Target, the fertility inhibition FinO-like protein from Acaryochloris: MATAANIQITCKISEIPKSKIVNGLVEFYLTENNQAVIVRVKPKQFKKLTDHQFEYWAASIVGKLGPVNARGFELLNPGIQVYPRKPKAGEAPNPSSNQTNPPSTGKKNLTEGVHFG

Starting nanobody, numbered sequentially along its chain: QVQLQESGGGLVQAGDSLRLSCAASGRTDSIVWMGWFRQAPGKEREFVAGIYWVSGSTHYADFVKGRFTISRDNVKNTVYLQMNSLKPEDTAVYYCAAAAAKASGSISSVQLYWGQGTQVTVSS

Structure prediction before any mutation:
């Protein structure tokens, strides 16, 4: 039986994505150029994005090409890895080091629905 | 960029067979997956069948139930959809899709491309 999983897809992010819980999994979408990559991971995997100590970081989300639909595709068996990176000139740390008030300033609104444990 | 051209649609009677083709051109060496979707008027576009380019592995929507077969010609960068035992409910515009590897710097390493569609009409 041929595997559906021979095509590895890598997604790269440097912001914590907005997400929701669906059937016990953290679900989020990475959208670019009218294409959505659907990622569904266990909460422990998602916590890798919030529980690291890097001031300047990026994350790779790696899975195999899964179900394709009109909006894009889902990753099969996605895994998340966070790593440090060199800052660009003038770049603020991610997440932003500035303060946010309820009226909010430049802080990213990436994970409001995704605080677990 | 990848360009997709479907062909082979038409009007047939229930129970008939029809074979769709989709030829890919452009940066075809970047293709990692090709497949078919369909859309009836007033309905959402739905997945029909797909093939992973490297492994040759195929997969199908549940409603296909063995009636349709996806295949490819490695040399021509072409995928086919053999549709047997057609039913009136198979009437739709059929779209070819390809997933292609993107250059570094993109959020995703893969981009989807779509053809223009080919009409399949199955009369009773």
């Amino acid at each position: 039986m041929a595997t559906a999983a021979n095509i590895q897809i890598t997604c790269k992010i440097s912001e914590i994505p907005k997400s929701k819980i669906v059937n016990g999994l953290v679900e989020f979408y990475l959208t670019e150029n009218n294409q959505a990559v659907i990622v569904r991971v266990k909460p422990k995997q998602f916590k890798k994005l919030t529980d690291h100590q890097f001031e300047y970081w990026a994350a790779s989300i790696v899975g195999k090409l899964g179900p394709v639909n009109a909006r894009g595709f889902e990753l099969l068996n996605p895994g998340i890895q966070v790593y440090p990176r060199k800052p660009k000139a003038g770049e603020a740390p991610n997440p932003s080091s500035n303060q946010t008030n309820p009226p909010s300033t430049g802080k990213k609104n990436l994970t409001e629905g995704v605080h677990f444990g | 960029q990848v360009q997709l051209q479907e062909s082979g649609g038409g009007l047939v009677q229930a129970g008939d067979s029809l074979r769709l083709s989709c030829a890919a051109s452009g940066r075809t060496d970047s293709i990692v997956w090709m497949g078919w979707f369909r859309q009836a008027p007033g309905k959402e576009r739905e997945f029909v069948a797909g093939i992973y380019w490297v492994s040759g592995s195929t997969h199908y929507a549940d409603f296909v139930k063995g009636r349709f077969t996806i295949s490819r010609d490695n040399v021509k960068n072409t995928v086919y959809l053999q549709m047997n035992s057609l039913k009136p409910e198979d009437t739709a515009v059929y779209y070819c899709a390809a997933a292609a590897a993107k250059a570094s710097g993109s959020i995703s390493s893969v981009q989807l491309y779509w053809g223009q569609g080919t009409q399949v009409t199955v009369s009773s």

All structures and binding outcomes here are computed, and none is measured.

## Variant 1

Problem: With asparagine in place of Leu112 in CDR3, does the binder become less sticky?

Solution: Yes, far less, by prediction, and no reliable pose emerges. Leucine packs against target Val68 and Phe73 while its backbone hydrogen-bonds to Gln35. Short, polar asparagine probably fills this spot poorly.

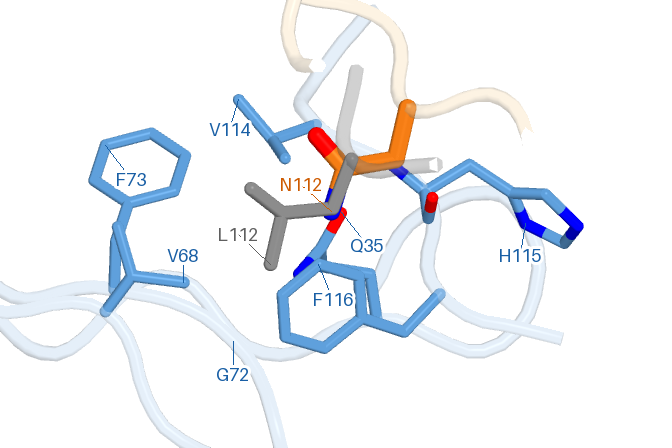
Asparagine (orange) in place of Leu112 (gray), with target residues including Gln35, Val68 and Phe73 in blue. The close-ups each come from a single predicted structure, whose polar contacts are dashed; the description keeps to bonds found in a majority of the models.

## Variant 2

Problem: Do arginine in place of Ile107 and threonine in place of Gln111, both in CDR3, raise affinity?

Solution: No, predicted affinity falls. Isoleucine pairs backbones with target Lys12 and packs against Leu30 and Glu32; arginine, in a shifted pose, meets only Thr10. Threonine merely grazes target Gln35, where glutamine packs. Either substitution could be responsible.

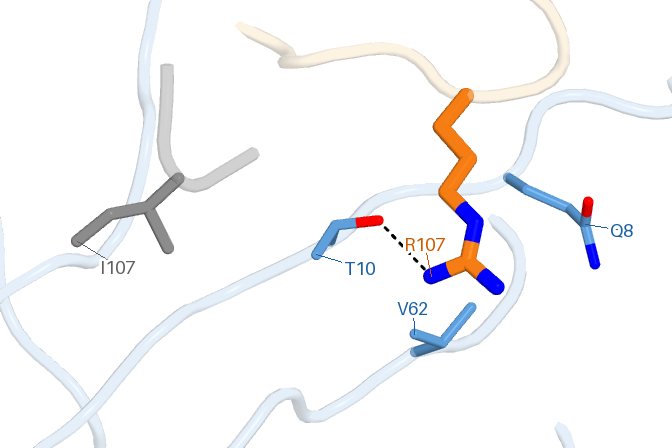
Arginine in place of Ile107, near target Gln8, Thr10 and Val62.

## Variant 3

Problem: Does glutamate in place of Ser109 in CDR3 sacrifice binding strength?

Solution: Yes, predicted strength collapses, leaving no credible pose. Serine pairs backbones with target Thr10, and longer glutamate may not fit against that strand.

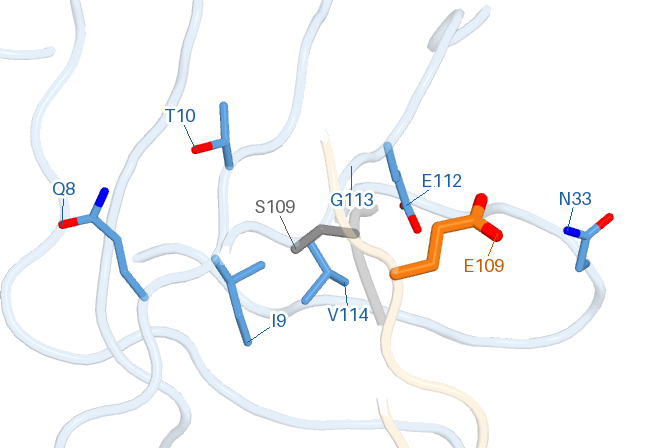
Glutamate in place of Ser109, near target Gln8, Ile9, Thr10 and Asn33.

## Variant 4

Problem: With alanine in place of Ser106 in CDR3, is the binder less sticky?

Solution: No, it is modelled as about equally sticky. Both residues only brush target Glu32, so the hydroxyl seems dispensable. Serine stays.

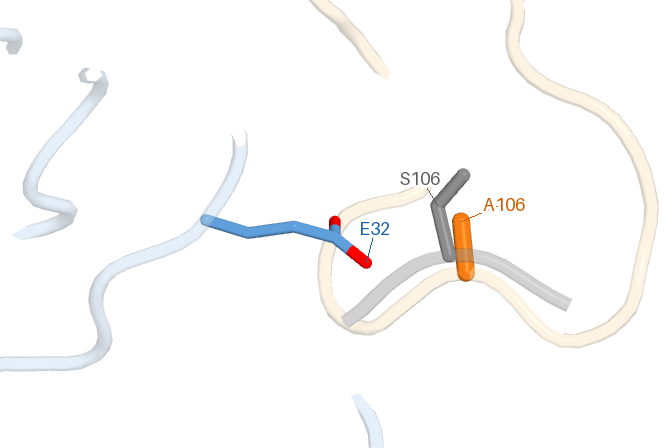
Alanine in place of Ser106, beside target Glu32.

## Variant 5

Problem: Is leucine in place of Ala99 in CDR3 a gain-of-affinity substitution?

Solution: Yes, predicted affinity improves. Alanine makes no lasting contact, whereas leucine reaches target Leu65 and Phe73, plausibly burying more hydrophobic surface. This becomes the parent sequence.

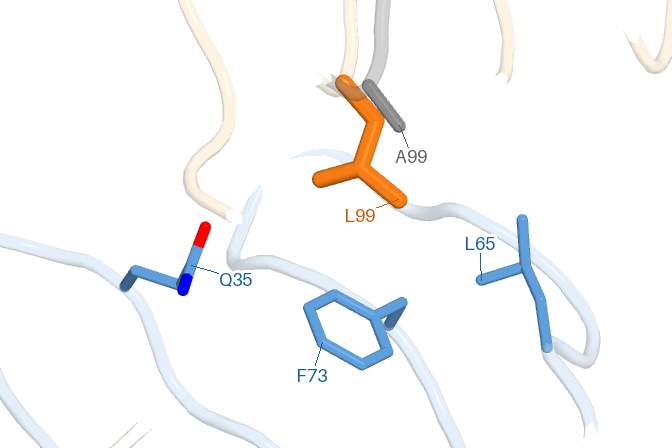
Leucine in place of Ala99, with target Gln35, Leu65 and Phe73.

## Variant 6

Problem: Do threonine in place of Ser109 and isoleucine in place of Leu112 sacrifice strength?

Solution: Yes, heavily, in the prediction, and no pose is dependable. The parent residues hydrogen-bond to target Thr10 and Gln35. Both replacements branch beside the backbone, and either might crowd those bonds.

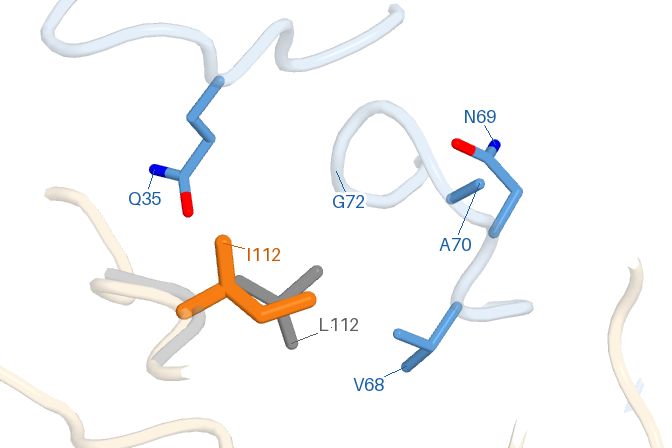
Isoleucine in place of Leu112, near target Gln35, Val68 and Gly72.

## Variant 7

Problem: With arginine in place of Ser108 in CDR3, does stickiness decline?

Solution: Yes, computed stickiness declines. Serine lightly touches a cluster including target Ile9, Cys11 and Val37, while arginine only grazes Thr10. Binder Ile107 also loses target Leu30, suggesting that the bulk displaces the loop.

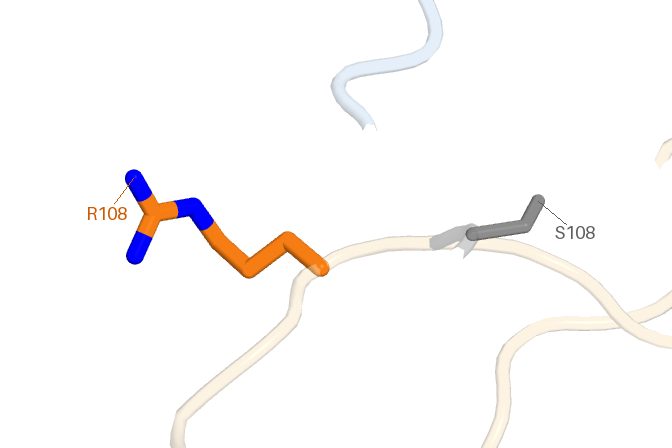
Arginine in place of Ser108, with no target residue close enough to draw.

## Variant 8

Problem: Do aspartate in place of Ser109 and arginine in place of Leu112 raise affinity?

Solution: Yes, modelled affinity rises. Aspartate trades target Thr10 for a hydrogen bond to Asn33. Arginine gives up packing on target Val68 but bonds to Gln35 and the backbones of Asn69 and Gly72. These bonds may offset binder Ile107's lost pairing with target Lys12, though neither substitution can take sole credit. Both enter the parent sequence.

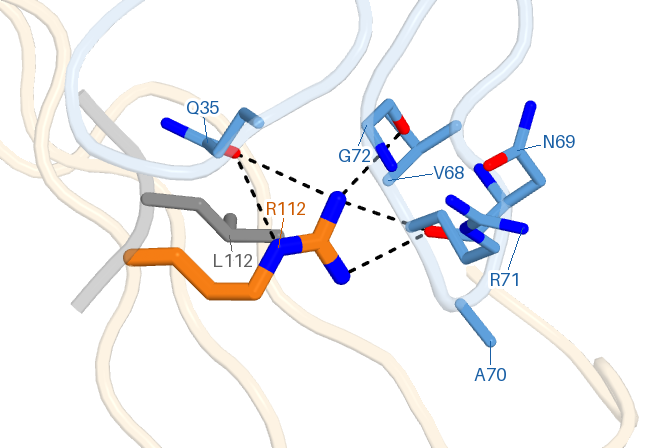
Arginine in place of Leu112, with target Gln35, Asn69 and Gly72.

## Variant 9

Problem: Do arginine in place of Tyr52 in CDR2 and alanine in place of Val110 in CDR3 sacrifice strength?

Solution: Yes, predicted strength drops sharply. The pose shifts, and arginine keeps tyrosine's contact with target Leu65 but loses Gly66. Alanine retains valine's packing on target Ile9 and Phe73 but loses a backbone bond to Asn33. These modest changes hardly explain so large a drop.

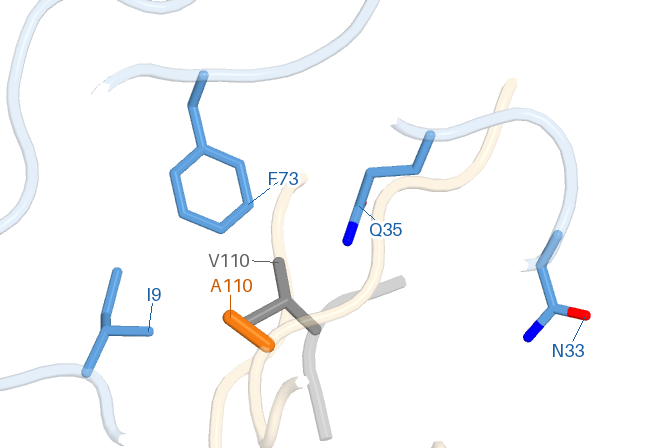
Alanine in place of Val110, among target Ile9, Asn33, Gln35 and Phe73.

## Variant 10

Problem: With leucine in place of both Tyr52 and Val54 in CDR2, threonine in place of Ser108 and asparagine in place of Asp109, is the binder less sticky?

Solution: Yes, much less, by prediction. Leu52 leaves target Leu65 and Gly66 for Thr3 and Ala4, and Leu54 loses Ala4. CDR3 slips: Asn109 takes over the pairing with target Thr10 that Ser108 makes in this parent, and Thr108 moves to Cys11. Blame cannot be apportioned.

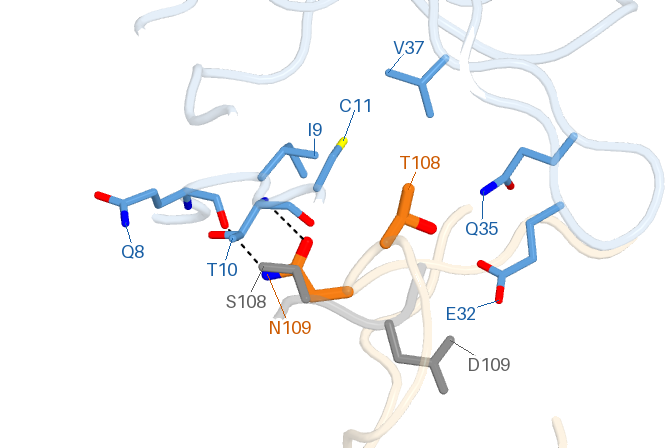
Threonine in place of Ser108 and asparagine in place of Asp109, near target Ile9, Thr10 and Cys11.

## Variant 11

Problem: Is glutamine in place of Ser108 a gain-of-affinity substitution?

Solution: No, it reduces predicted affinity. Serine bonds to the backbones of target Gln8 and Thr10. Glutamine, probably too long there, moves to target Asn33 as the pose shifts, leaving binder Gly105 to pair with that stretch.

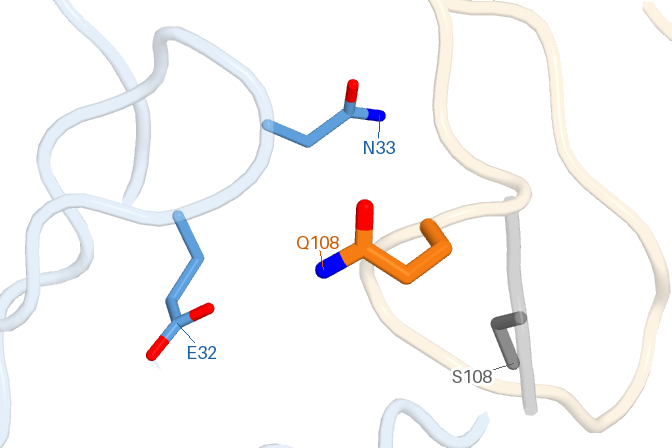
Glutamine in place of Ser108, near target Glu32 and Asn33.

## Variant 12

Problem: Is strength sacrificed with isoleucine in place of Val32 in CDR1 and, in CDR3, lysine in place of Ala101, aspartate in place of Ser108 and histidine in place of Arg112?

Solution: Yes, the computed loss is large. Ile32 keeps target Ile7 and Leu65, and Lys101, like alanine, scarcely reaches the target. The likelier causes are Asp108, which loses serine's bonds to target Gln8 and Thr10, and His112, which loses arginine's to Gln35, Asn69 and Gly72.

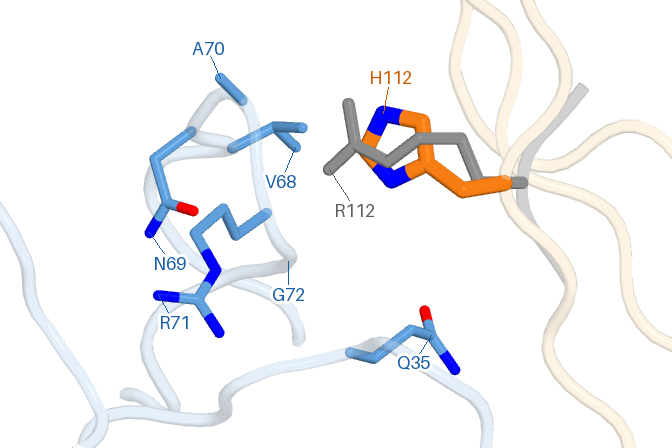
Histidine in place of Arg112, near target Gln35, Asn69 and Gly72.

## Variant 13

Problem: With valine in place of Ala103 in CDR3 and alanine in place of Val110, does stickiness decline?

Solution: Yes, steeply, in the model. Position 103 makes no steady contact either way. The pose shifts and Ala110 loses valine's packing on target Ile9 and Phe73, which may contribute.

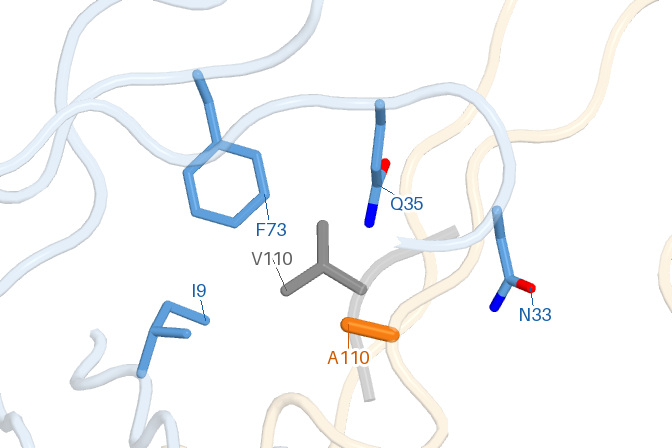
Alanine in place of Val110, with target Ile9, Gln35 and Phe73.

## Variant 14

Problem: Does affinity rise with arginine in place of Tyr52, leucine in place of Ala101, alanine in place of Val110 and leucine in place of Arg112?

Solution: Yes, predicted affinity improves, and all four join the parent sequence. In a shifted pose, Leu112 exchanges arginine's bonds to target Asn69 and Gly72 for packing on Val68 and Gly72. Arg52 holds target Leu65, Ala110 packs against Ile9 and Phe73, and Leu101 makes no lasting contact. Arg52 and Ala110 alone fare badly in variant 9, so one or both leucines evidently change the balance.

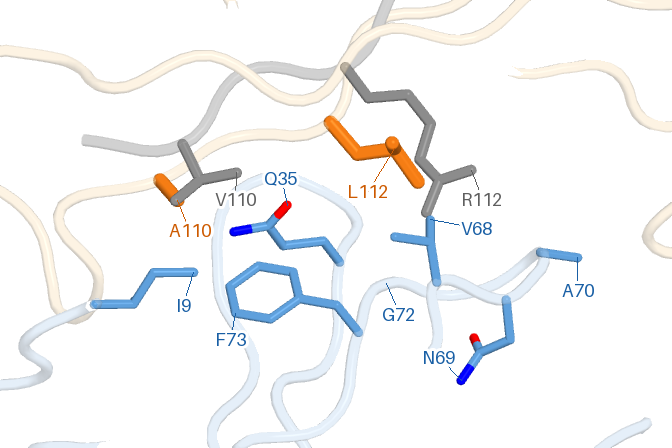
Leucine in place of Arg112 and alanine in place of Val110, near target Ile9, Val68 and Phe73.

## Variant 15

Problem: Does tyrosine in place of both Ser57 in CDR2 and Ser108 sacrifice strength?

Solution: Yes, predicted strength falls greatly. Tyr57 newly reaches target Ala4, and Tyr108 turns serine's glancing contacts into packing on Cys11, Leu30 and Val37, among others. Binder Asp109 loses target Ile9 and Gln111 loses a bond to Asn33, so crowding may outweigh the added contacts.

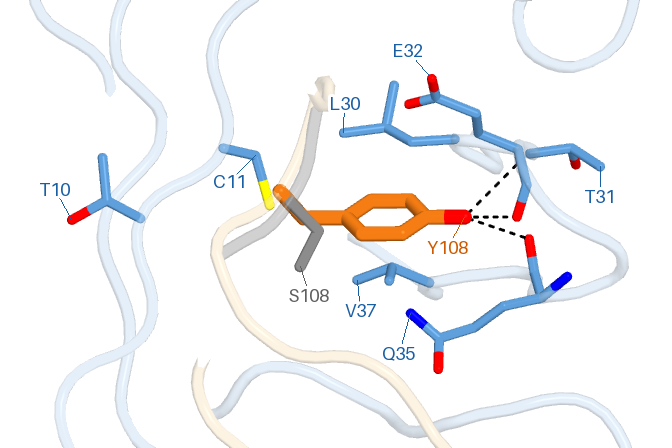
Tyrosine in place of Ser108, among target Cys11, Leu30, Glu32, Gln35 and Val37.

## Variant 16

Problem: With phenylalanine in place of Leu112, is the binder less sticky?

Solution: Yes, far less, as modelled. The ring keeps leucine's contacts and adds target Phe73, but binder framework residues Phe37 and Trp114 lose target Val68 and Ala70, respectively. It may wedge the surfaces apart.

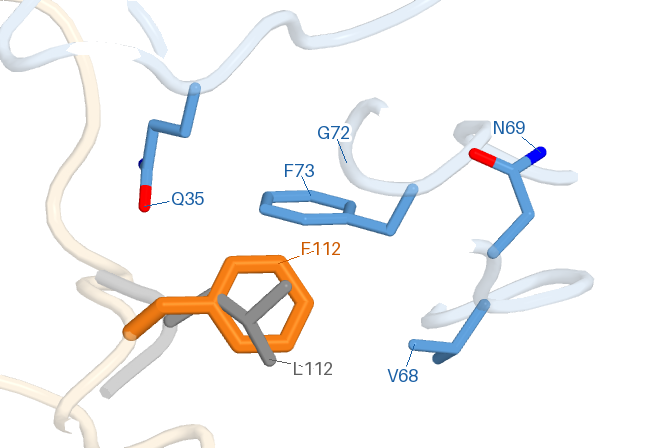
Phenylalanine in place of Leu112, with target Gln35, Val68, Gly72 and Phe73.

## What the predictions favor

Variant 14 is the best design, with a confidently modelled interface and far stronger predicted binding than the start: QVQLQESGGGLVQAGDSLRLSCAASGRTDSIVWMGWFRQAPGKEREFVAGIRWVSGSTHYADFVKGRFTISRDNVKNTVYLQMNSLKPEDTAVYYCAALALKASGSISDAQLYWGQGTQVTVSS

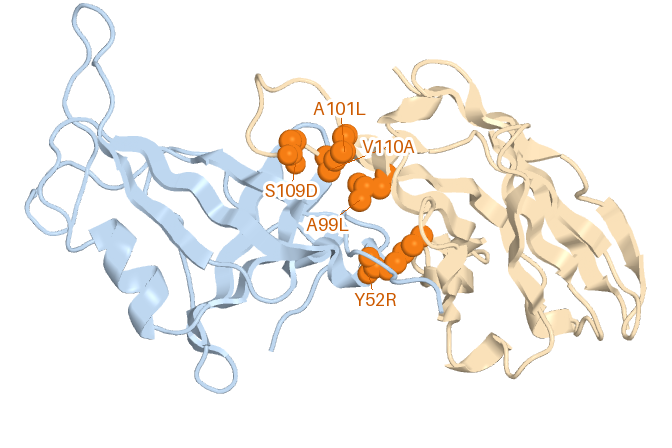
The final complex, with the target pale blue, the binder pale orange and side chains that differ from the start as orange spheres.

The predictions favor a CDR3 lying along the target's strands: Ile107 pairs backbones with target Lys12, Asp109 does so with Thr10, and residues 110 to 112 hydrogen-bond to Gln35. They also favor covering the target's hydrophobic patch, with binder Leu99 on Leu65 and Phe73, Ala110 on Ile9 and Phe73, and Leu112 on Val68. Binder Trp33, Phe37, Arg45, Arg52 and Trp114 extend the contact from target Leu65 to Ala70.

Position 108 does best as small serine, and 109 accepts serine or aspartate. Position 112 suits leucine, or arginine alongside Asp109, while Arg52 and Ala110 help or are tolerated only in company with Leu101 and Leu112. The predictions argue against larger residues at 108, glutamate at 109, and asparagine or phenylalanine at 112, even when extra bulk adds contacts.